# Editing an antibody Fv against UPF0213 protein HMPREF0201_04142

Our target was UPF0213 protein HMPREF0201_04142: MTSWYLYLIRCTDNRLYTGITTDVSRRFAEHQAGKGAKALRGKGELTLVFHQPIGDRSQALRAEYRIKQLSKTQKERLVDGKVTLEDMLASLQGKTD

Our starting binder was this antibody Fv: VH: QVQLQESGPGLVKPSETLSLTCTVSGFSVSSYRFHWVRQAPGKGLEWLGVILSEDRTNYNTPFTSRLTISVDTSKNQFSLKLSSVTAADTAVYYCARERYLALDHWGQGTLVTVSS VL: EIVLTQSPDFQSVTPKEKVTITCRASQSVYNVLHWYQQKPDQSPKLLIKHMNTLESGIPSRFSGSGSGTDFTLTINSLEAEDAATYYCQQSIQLPTTFGQGTKLEIK

Backbone model:
Amino acid sequence: MTSWYLYLIRCTDNRLYTGITTDVSRRFAEHQAGKGAKALRGKGELTLVFHQPIGDRSQALRAEYRIKQLSKTQKERLVDGKVTLEDMLASLQGKTD
Amino acid sequence: QVQLQESGPGLVKPSETLSLTCTVSGFSVSSYRFHWVRQAPGKGLEWLGVILSEDRTNYNTPFTSRLTISVDTSKNQFSLKLSSVTAADTAVYYCARERYLALDHWGQGTLVTVSS
Amino acid sequence: EIVLTQSPDFQSVTPKEKVTITCRASQSVYNVLHWYQQKPDQSPKLLIKHMNTLESGIPSRFSGSGSGTDFTLTINSLEAEDAATYYCQQSIQLPTTFGQGTKLEIK
């Protein structure tokens, strides 16, 4: 069984990009070479600031969707370690629109 | 202000279980990810594992059958248990906090000697 | 597992000189490589994170550089207090790994 990871990348403009992959090192290389996400192309040196195993593909897709909904401030708390990924996902699960 | 402090018995008999506690002060053990790292006398640093959340851990491959890392949020502590120890497990054991994928704060370490 | 190999294992150094320590990774770790200092009988201390970012409170004589698989820690003008063992660490993936260490001693 292949484990999926959620990761966050900091760009030189200080923005945070959220992604999922089965291989963080390979995916990061693709982003840095301009062969990954269009949002990261031309952004200069990228910095990996967070990664964590999530589980199977379905779990990773759901986590990615939820984390992408976070504000910049909320993503910074996750990256800084002030909240765990598990706690952040749990708080989003309990919210209604 | 931020402190990590390892505690536990300094002497453990072969085949028994090594049990250590890291007490966290200045911040919540429910924040950040915490690691155990050890260093045999005169040797380098060896990563043992990380607690990712209350019930999620990742262990270094040689230790998967013997190592348990857990957290007690009510005491603001996390713990290491290493079963079936031998003299090869004699080391200084460190707990450490992860931030931005680096280990930015370390406890003072505690020497555990496994003596037959 | 990603193996980090440091060079040299040991170096006898003179105060005020420029000192370099290298770390080579068995596969690319990009910029997710960190440096630690461990003085005798002390815990490791983070010096540099993500290849070249100096940790708060660390003297500016320390710097890091590199690319992908080859990394360098530089001490620009060695002080006597810099006698220590230095470790590199990659955290691009789990398990995170350390280099074997480089011991600096004062001549």

The site centred on a target strand, Thr47 to Pro53. The light chain met its beginning, the preceding loop and a helix carrying Phe28. The heavy chain lay along the strand and reached the stretch from Val79 to Glu86.

Every structure and binding effect here was computed rather than measured. Numbering is sequential along each chain, with no antibody scheme applied. I will mark binder residues as heavy or light; the others belong to the target. Each mutant was compared with the reference, the best design up to that point.

## Light Ser28His

Relative to the starting reference, light Ser28His made the predicted interaction neither stronger nor weaker. Serine in this CDR-L1 position only grazed target Ser25, and so did histidine. Out at the rim, there was probably little to gain or lose. The edit was dropped.

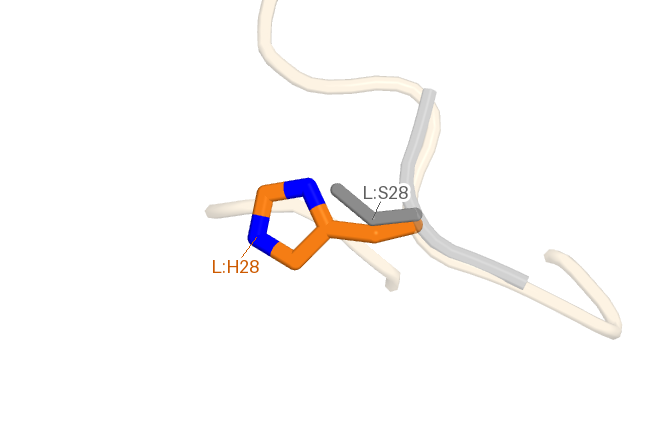
Light Ser28His is shown with the old side chain gray and the new one orange; target residues, blue in other close-ups, are too distant to be drawn. Throughout, dashed lines are the polar contacts of just the one model drawn; some don't hold up in repeat predictions, and the text doesn't count them.

## Heavy Arg33Asn and light Tyr30Ser

With heavy Arg33Asn and light Tyr30Ser, the binder's modelled hold loosened greatly. Heavy Arg33, in CDR-H1, had rested on Phe50 and hydrogen-bonded to Gln52 and the backbone of His51. Light Tyr30, in CDR-L1, had covered Phe28 and Ala29.

The mutant could not be placed reliably on the target. Asparagine may have been too short to do arginine's work, but this pair alone could not tell us which edit was responsible. The reference stood.

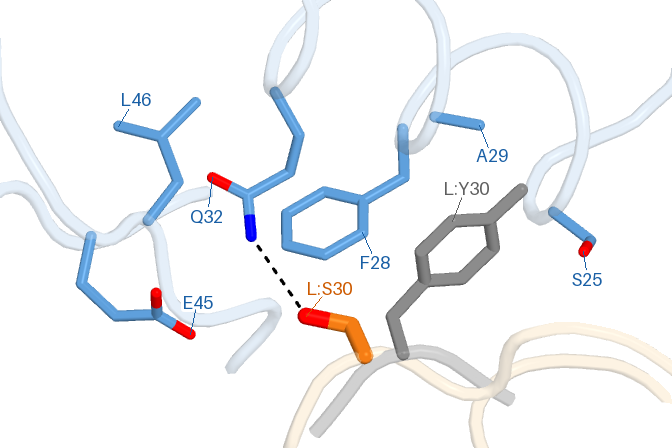
Light Tyr30Ser is shown near target Ser25, Phe28, Ala29 and Gln32.

## Heavy Arg33Pro

In terms of predicted binding, heavy Arg33Pro was a large step backward. Again, no dependable binding arrangement emerged. Proline cannot donate the hydrogen bonds that arginine offered the target strand, and its ring restricts the backbone, so both chemistry and loop shape may have suffered. Arginine stayed.

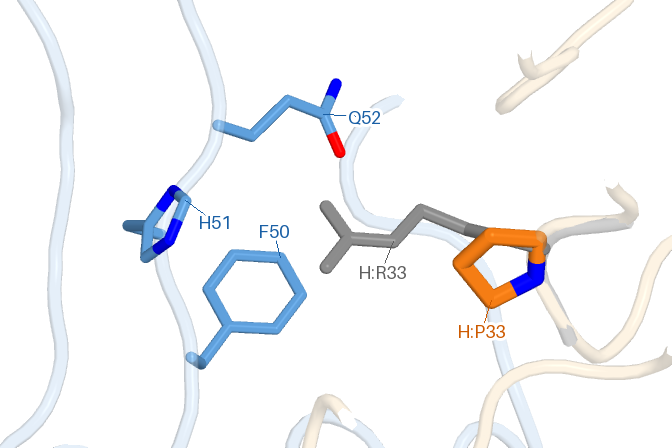
Heavy Arg33Pro is laid onto the reference pose beside target Phe50, His51 and Gln52.

## Heavy Ser31Gly

Following heavy Ser31Gly, computed binding was greatly enhanced. This CDR-H1 serine had leaned on Lys82 and hydrogen-bonded to its backbone, whereas glycine merely brushed the loop from Gly81 to Thr84.

Now consider the neighbours. Heavy Tyr32 gave up its packing and backbone hydrogen bond with Gly81 and settled against Thr84, as did heavy Ser53. Heavy Arg56 gained contact with Gln52, while heavy Leu52 left Pro53. Glycine's small size and backbone freedom plausibly let the surrounding loops seat better. This mutant became the reference.

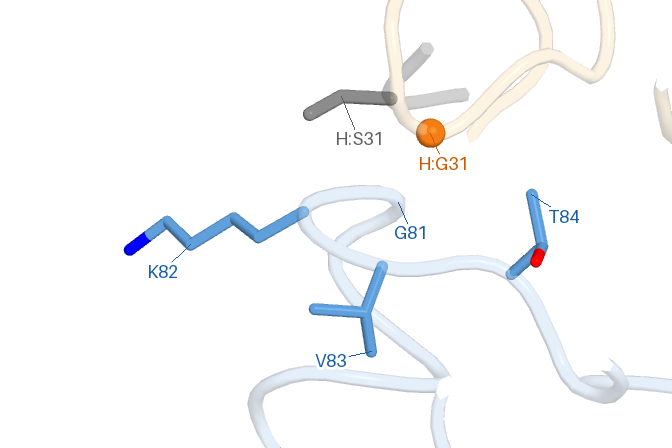
Heavy Ser31Gly is shown with target Gly81, Lys82, Val83 and Thr84.

## Heavy Arg33Asp and heavy Ser53Arg

The binder bearing heavy Arg33Asp and heavy Ser53Arg fell far short of the reference in predicted binding. Its placement was too uncertain to read new contacts. Aspartate shortened the side chain facing the target strand and reversed its charge. In CDR-H2, arginine replaced a small serine lying against Thr84 and Glu86, where it might have suited the charge yet crowded the space. The effects could not be separated, and neither edit was kept.

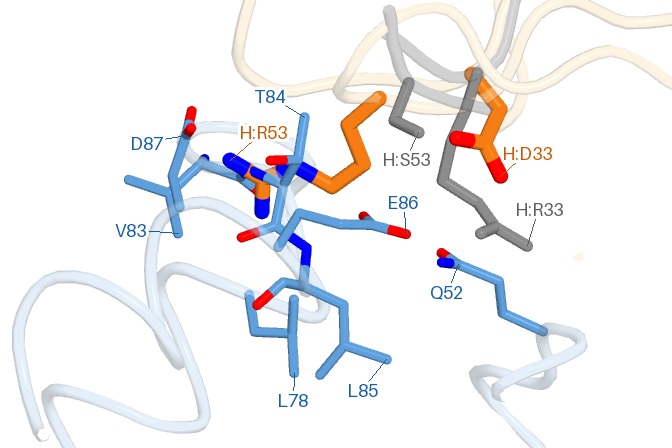
Heavy Ser53Arg and Arg33Asp are laid onto the reference pose near target Gln52, Thr84, Glu86 and Asp87.

## Heavy Arg33Tyr

Relative to the reference, heavy Arg33Tyr made the predicted interaction much weaker. You might expect an aromatic ring to suit Phe50, but the complex had no trustworthy geometry. Tyrosine presumably could not combine that packing with arginine's hydrogen bonds to His51 and Gln52. The edit was discarded.

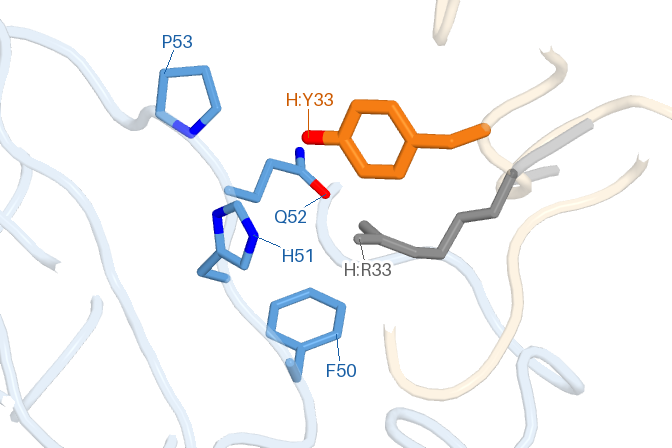
Heavy Arg33Tyr is shown with target Phe50, His51, Gln52 and Pro53.

## Heavy Arg56Val and heavy Tyr100Ala

With heavy Arg56Val and heavy Tyr100Ala, the modelled hold on the target tightened. In CDR-H2, arginine had touched Gln52 and Ile54, hydrogen-bonded to the backbone of Pro53 and Ile54, and formed a salt bridge with Glu86. Valine simply sat against Pro53.

In CDR-H3, tyrosine had contacted Val49 and Val79 and hydrogen-bonded to Asp80. Alanine still met Val49, and its backbone hydrogen-bonded to that of Val79. Heavy Phe27 also came against Lys82.

Exposed polar contacts compete with water, so compact side chains may have fitted more closely at little cost. Neither edit could claim the gain alone, and both entered the reference.

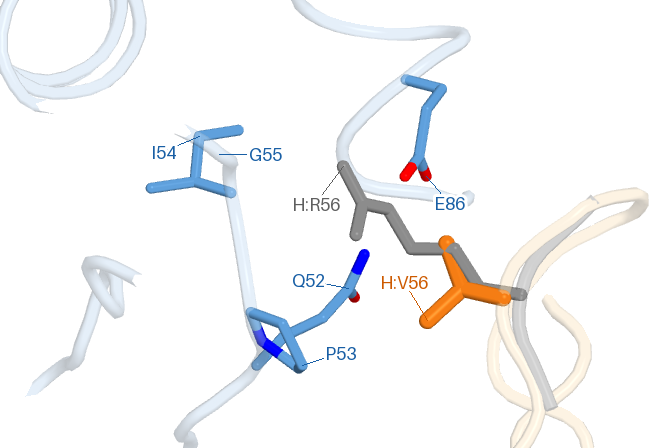
Heavy Arg56Val is shown with target Gln52, Pro53, Ile54 and Glu86.

## Heavy Arg33Gln and light Ser28Phe

For predicted binding, heavy Arg33Gln with light Ser28Phe was a major setback. Glutamine only skimmed Phe50, Gln52, Leu78 and Gly81, without arginine's hydrogen bonds. Light Phe28, like the serine before it, hardly reached target Ser25.

Elsewhere, heavy Leu52 replaced heavy Val56 against Pro53, light Val32 left Leu48, and light His50 hydrogen-bonded to the Leu48 backbone. Heavy Asp55 came near the similarly charged Glu86. Losing arginine seemed the likelier cause, though the pair did not isolate it. Neither edit was carried forward.

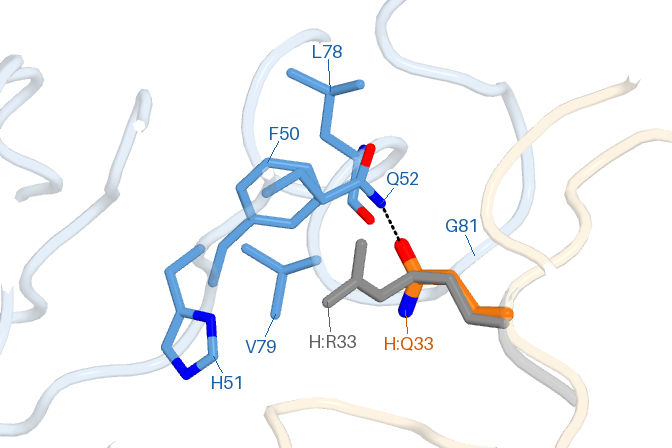
Heavy Arg33Gln is shown with target Phe50, His51, Gln52, Leu78 and Gly81.

## Heavy Arg33Trp

Following heavy Arg33Trp, computed binding was sharply reduced. No reliable placement was found. Tryptophan offers a broad surface and a hydrogen-bond donor, but its rigid rings apparently could not replace arginine's flexible reach across Phe50 to His51 and Gln52. The reference was retained.

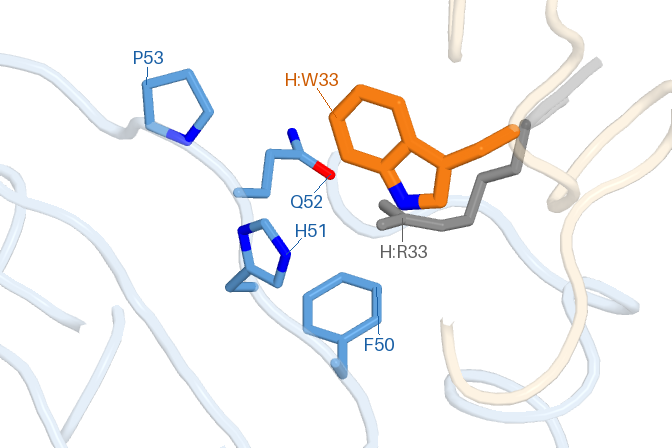
Heavy Arg33Trp is shown beside target Phe50 through Pro53.

## Light His50Leu

The binder bearing light His50Leu was predicted to underperform the reference by a wide margin. Both side chains at this CDR-L2 position lay against Thr47, and the only loss was between heavy Ala100 and Val49. The contacts did not explain so large a drop. Perhaps a flat, polar ring suited this strand edge better than a branched hydrocarbon. Histidine stayed.

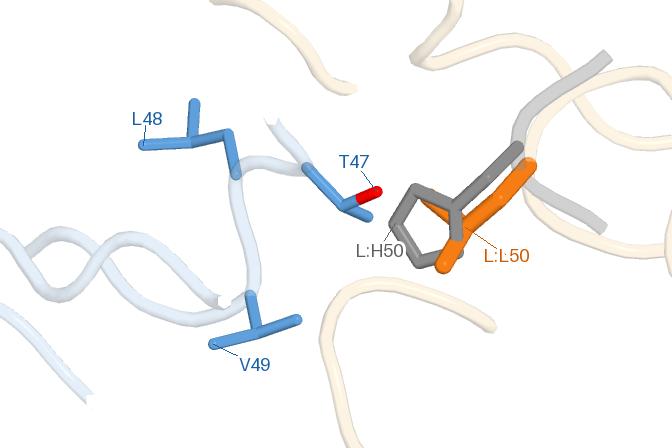
Light His50Leu is shown with target Thr47, Leu48 and Val49.

## Heavy Arg99Lys

Relative to the reference, heavy Arg99Lys left the predicted interaction about as strong as before. This CDR-H3 arginine had lain against Asp80 and formed a salt bridge with it. Lysine kept the contact without the bridge, suggesting that a long, positive side chain nearby was sufficient. The edit was not adopted.

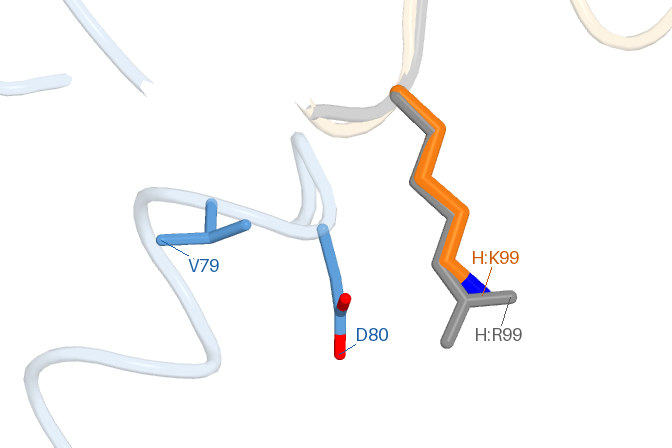
Heavy Arg99Lys is shown with target Val79 and Asp80.

## Heavy Ser53Tyr and heavy Arg99Lys

With heavy Ser53Tyr and heavy Arg99Lys, the modelled hold was essentially unchanged. Tyrosine preserved serine's packing against Thr84 and Glu86 but hydrogen-bonded to Asp87 instead of Glu86. Lysine again touched Asp80 without a salt bridge, and heavy Val56 lost Pro53. Exchanging one acidic partner for another may have been an even trade. The reference stood.

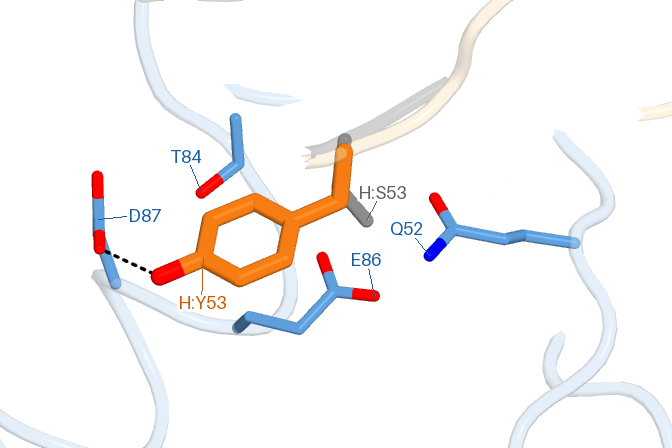
Heavy Ser53Tyr is shown with target Gln52, Thr84, Glu86 and Asp87.

## Heavy Val56Asn

In terms of predicted binding, heavy Val56Asn was neither a gain nor a loss. Valine's nonpolar contact with Pro53 gave way to hydrogen bonds with Glu86 and the Pro53 backbone. This spot apparently accepted either chemistry in a compact side chain. Valine remained.

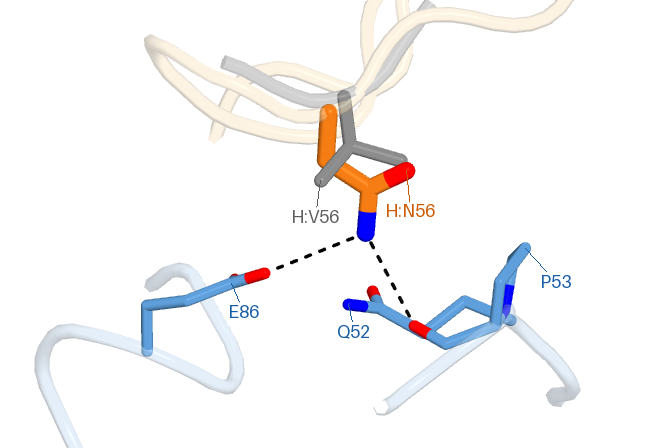
Heavy Val56Asn is shown with target Gln52, Pro53 and Glu86.

## Light Asn31Trp

Following light Asn31Trp, computed binding was reduced. The CDR-L1 asparagine had hydrogen-bonded to Glu45 and the backbone of Leu46, whereas tryptophan only rested against Glu45. A large, mostly nonpolar ring was probably a poor exchange for an amide matched to this polar loop. Asparagine was kept.

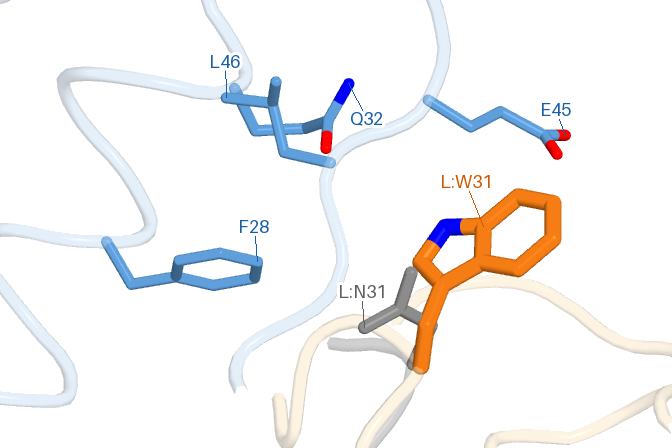
Light Asn31Trp is shown with target Phe28, Gln32, Glu45 and Leu46.

## Heavy Gly31Ser and heavy Val56Leu

The binder bearing heavy Gly31Ser and heavy Val56Leu greatly underperformed the reference in predicted binding. Serine pressed on Lys82 and hydrogen-bonded to the Gly81 backbone, where glycine had scarcely touched. Leucine reached Gln52 as well as Pro53, and light His50 gained a hydrogen bond to the Leu48 backbone, but heavy Ser53 lost Thr84.

Notice that added contacts did not ensure a better result. The drop agreed with the earlier preference for glycine, although leucine may have contributed. Both edits were dropped.

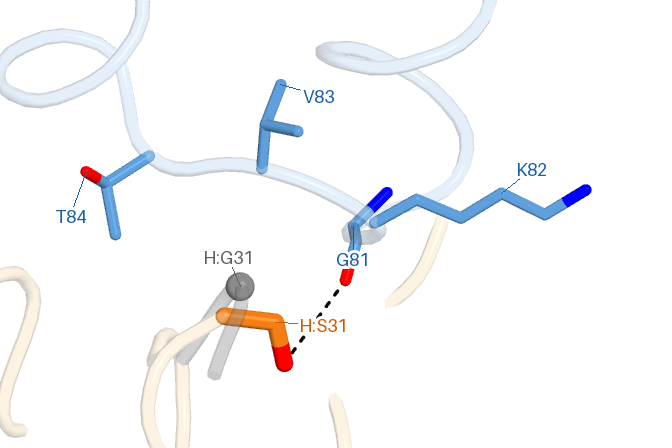
Heavy Gly31Ser is shown beside target Gly81 through Thr84.

## Light Tyr30Ser

Relative to the reference, light Tyr30Ser made the predicted interaction stronger. Serine gave up Ala29 but stayed against target Phe28, which light Val32 now reached too. Removing the bulky ring may have let CDR-L1 settle around that helix.

Recall that this edit had earlier accompanied heavy Arg33Asn. Its effect alone suggested that the arginine substitution had caused that loss, though the background had since changed. This mutant became the reference.

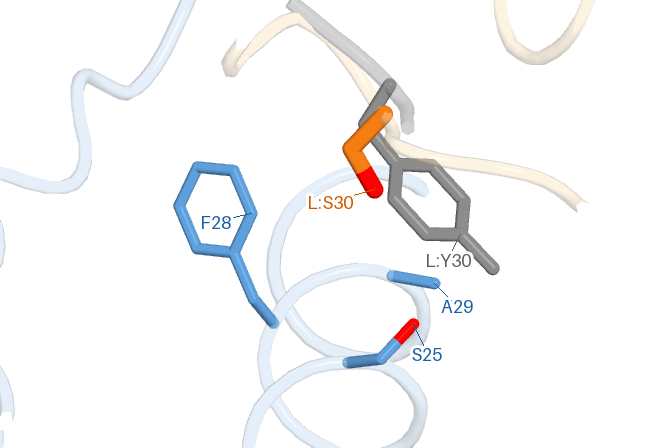
Light Tyr30Ser is shown with target Ser25, Phe28 and Ala29.

## Heavy Ser31Gly, Arg56Val and Tyr100Ala with light Tyr30Ser

The best design overall carried these four edits and was predicted to bind far better than the start, with a confidently modelled interface.

Its sequence was: VH: QVQLQESGPGLVKPSETLSLTCTVSGFSVSGYRFHWVRQAPGKGLEWLGVILSEDVTNYNTPFTSRLTISVDTSKNQFSLKLSSVTAADTAVYYCARERALALDHWGQGTLVTVSS VL: EIVLTQSPDFQSVTPKEKVTITCRASQSVSNVLHWYQQKPDQSPKLLIKHMNTLESGIPSRFSGSGSGTDFTLTINSLEAEDAATYYCQQSIQLPTTFGQGTKLEIK

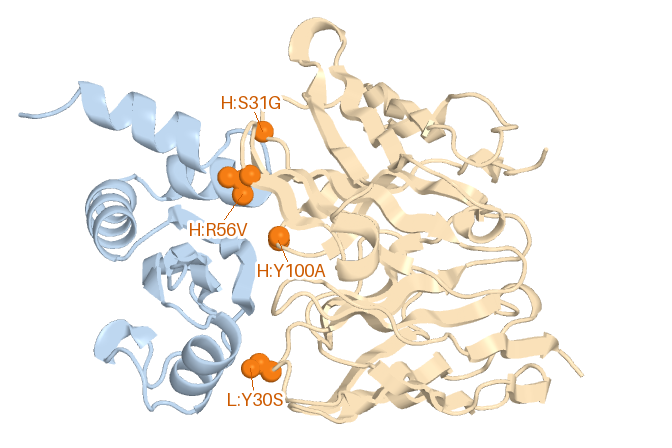
The whole final complex is shown with the target pale blue, the binder pale orange and the side chains that differ from the start as orange spheres.

So what did this target want? The predictions most consistently favored heavy Arg33, spanning Phe50 and hydrogen-bonding to His51 and Gln52; every mutant that replaced it fared far worse. They also favored polar side chains near the strand's beginning: light His50 against Thr47, and light Asn31 at Glu45 and Leu46. Heavy Leu101 lay along Leu48 to His51, and the backbones of light Ser91 and light Ile92 hydrogen-bonded to His51, although no edit tested these positions.

Around that core, the predictions favored small residues: glycine at heavy 31, serine at light 30 and, as a pair, valine at heavy 56 with alanine at heavy 100. They tolerated asparagine at heavy 56, lysine at heavy 99 facing Asp80 and, alongside that lysine, tyrosine at heavy 53.

The changes to avoid were replacing heavy Arg33, putting leucine at light 50 or tryptophan at light 31, and restoring serine at heavy 31. Overall, the predictions favored keeping the polar anchors along the target strand and trimming the side chains around them.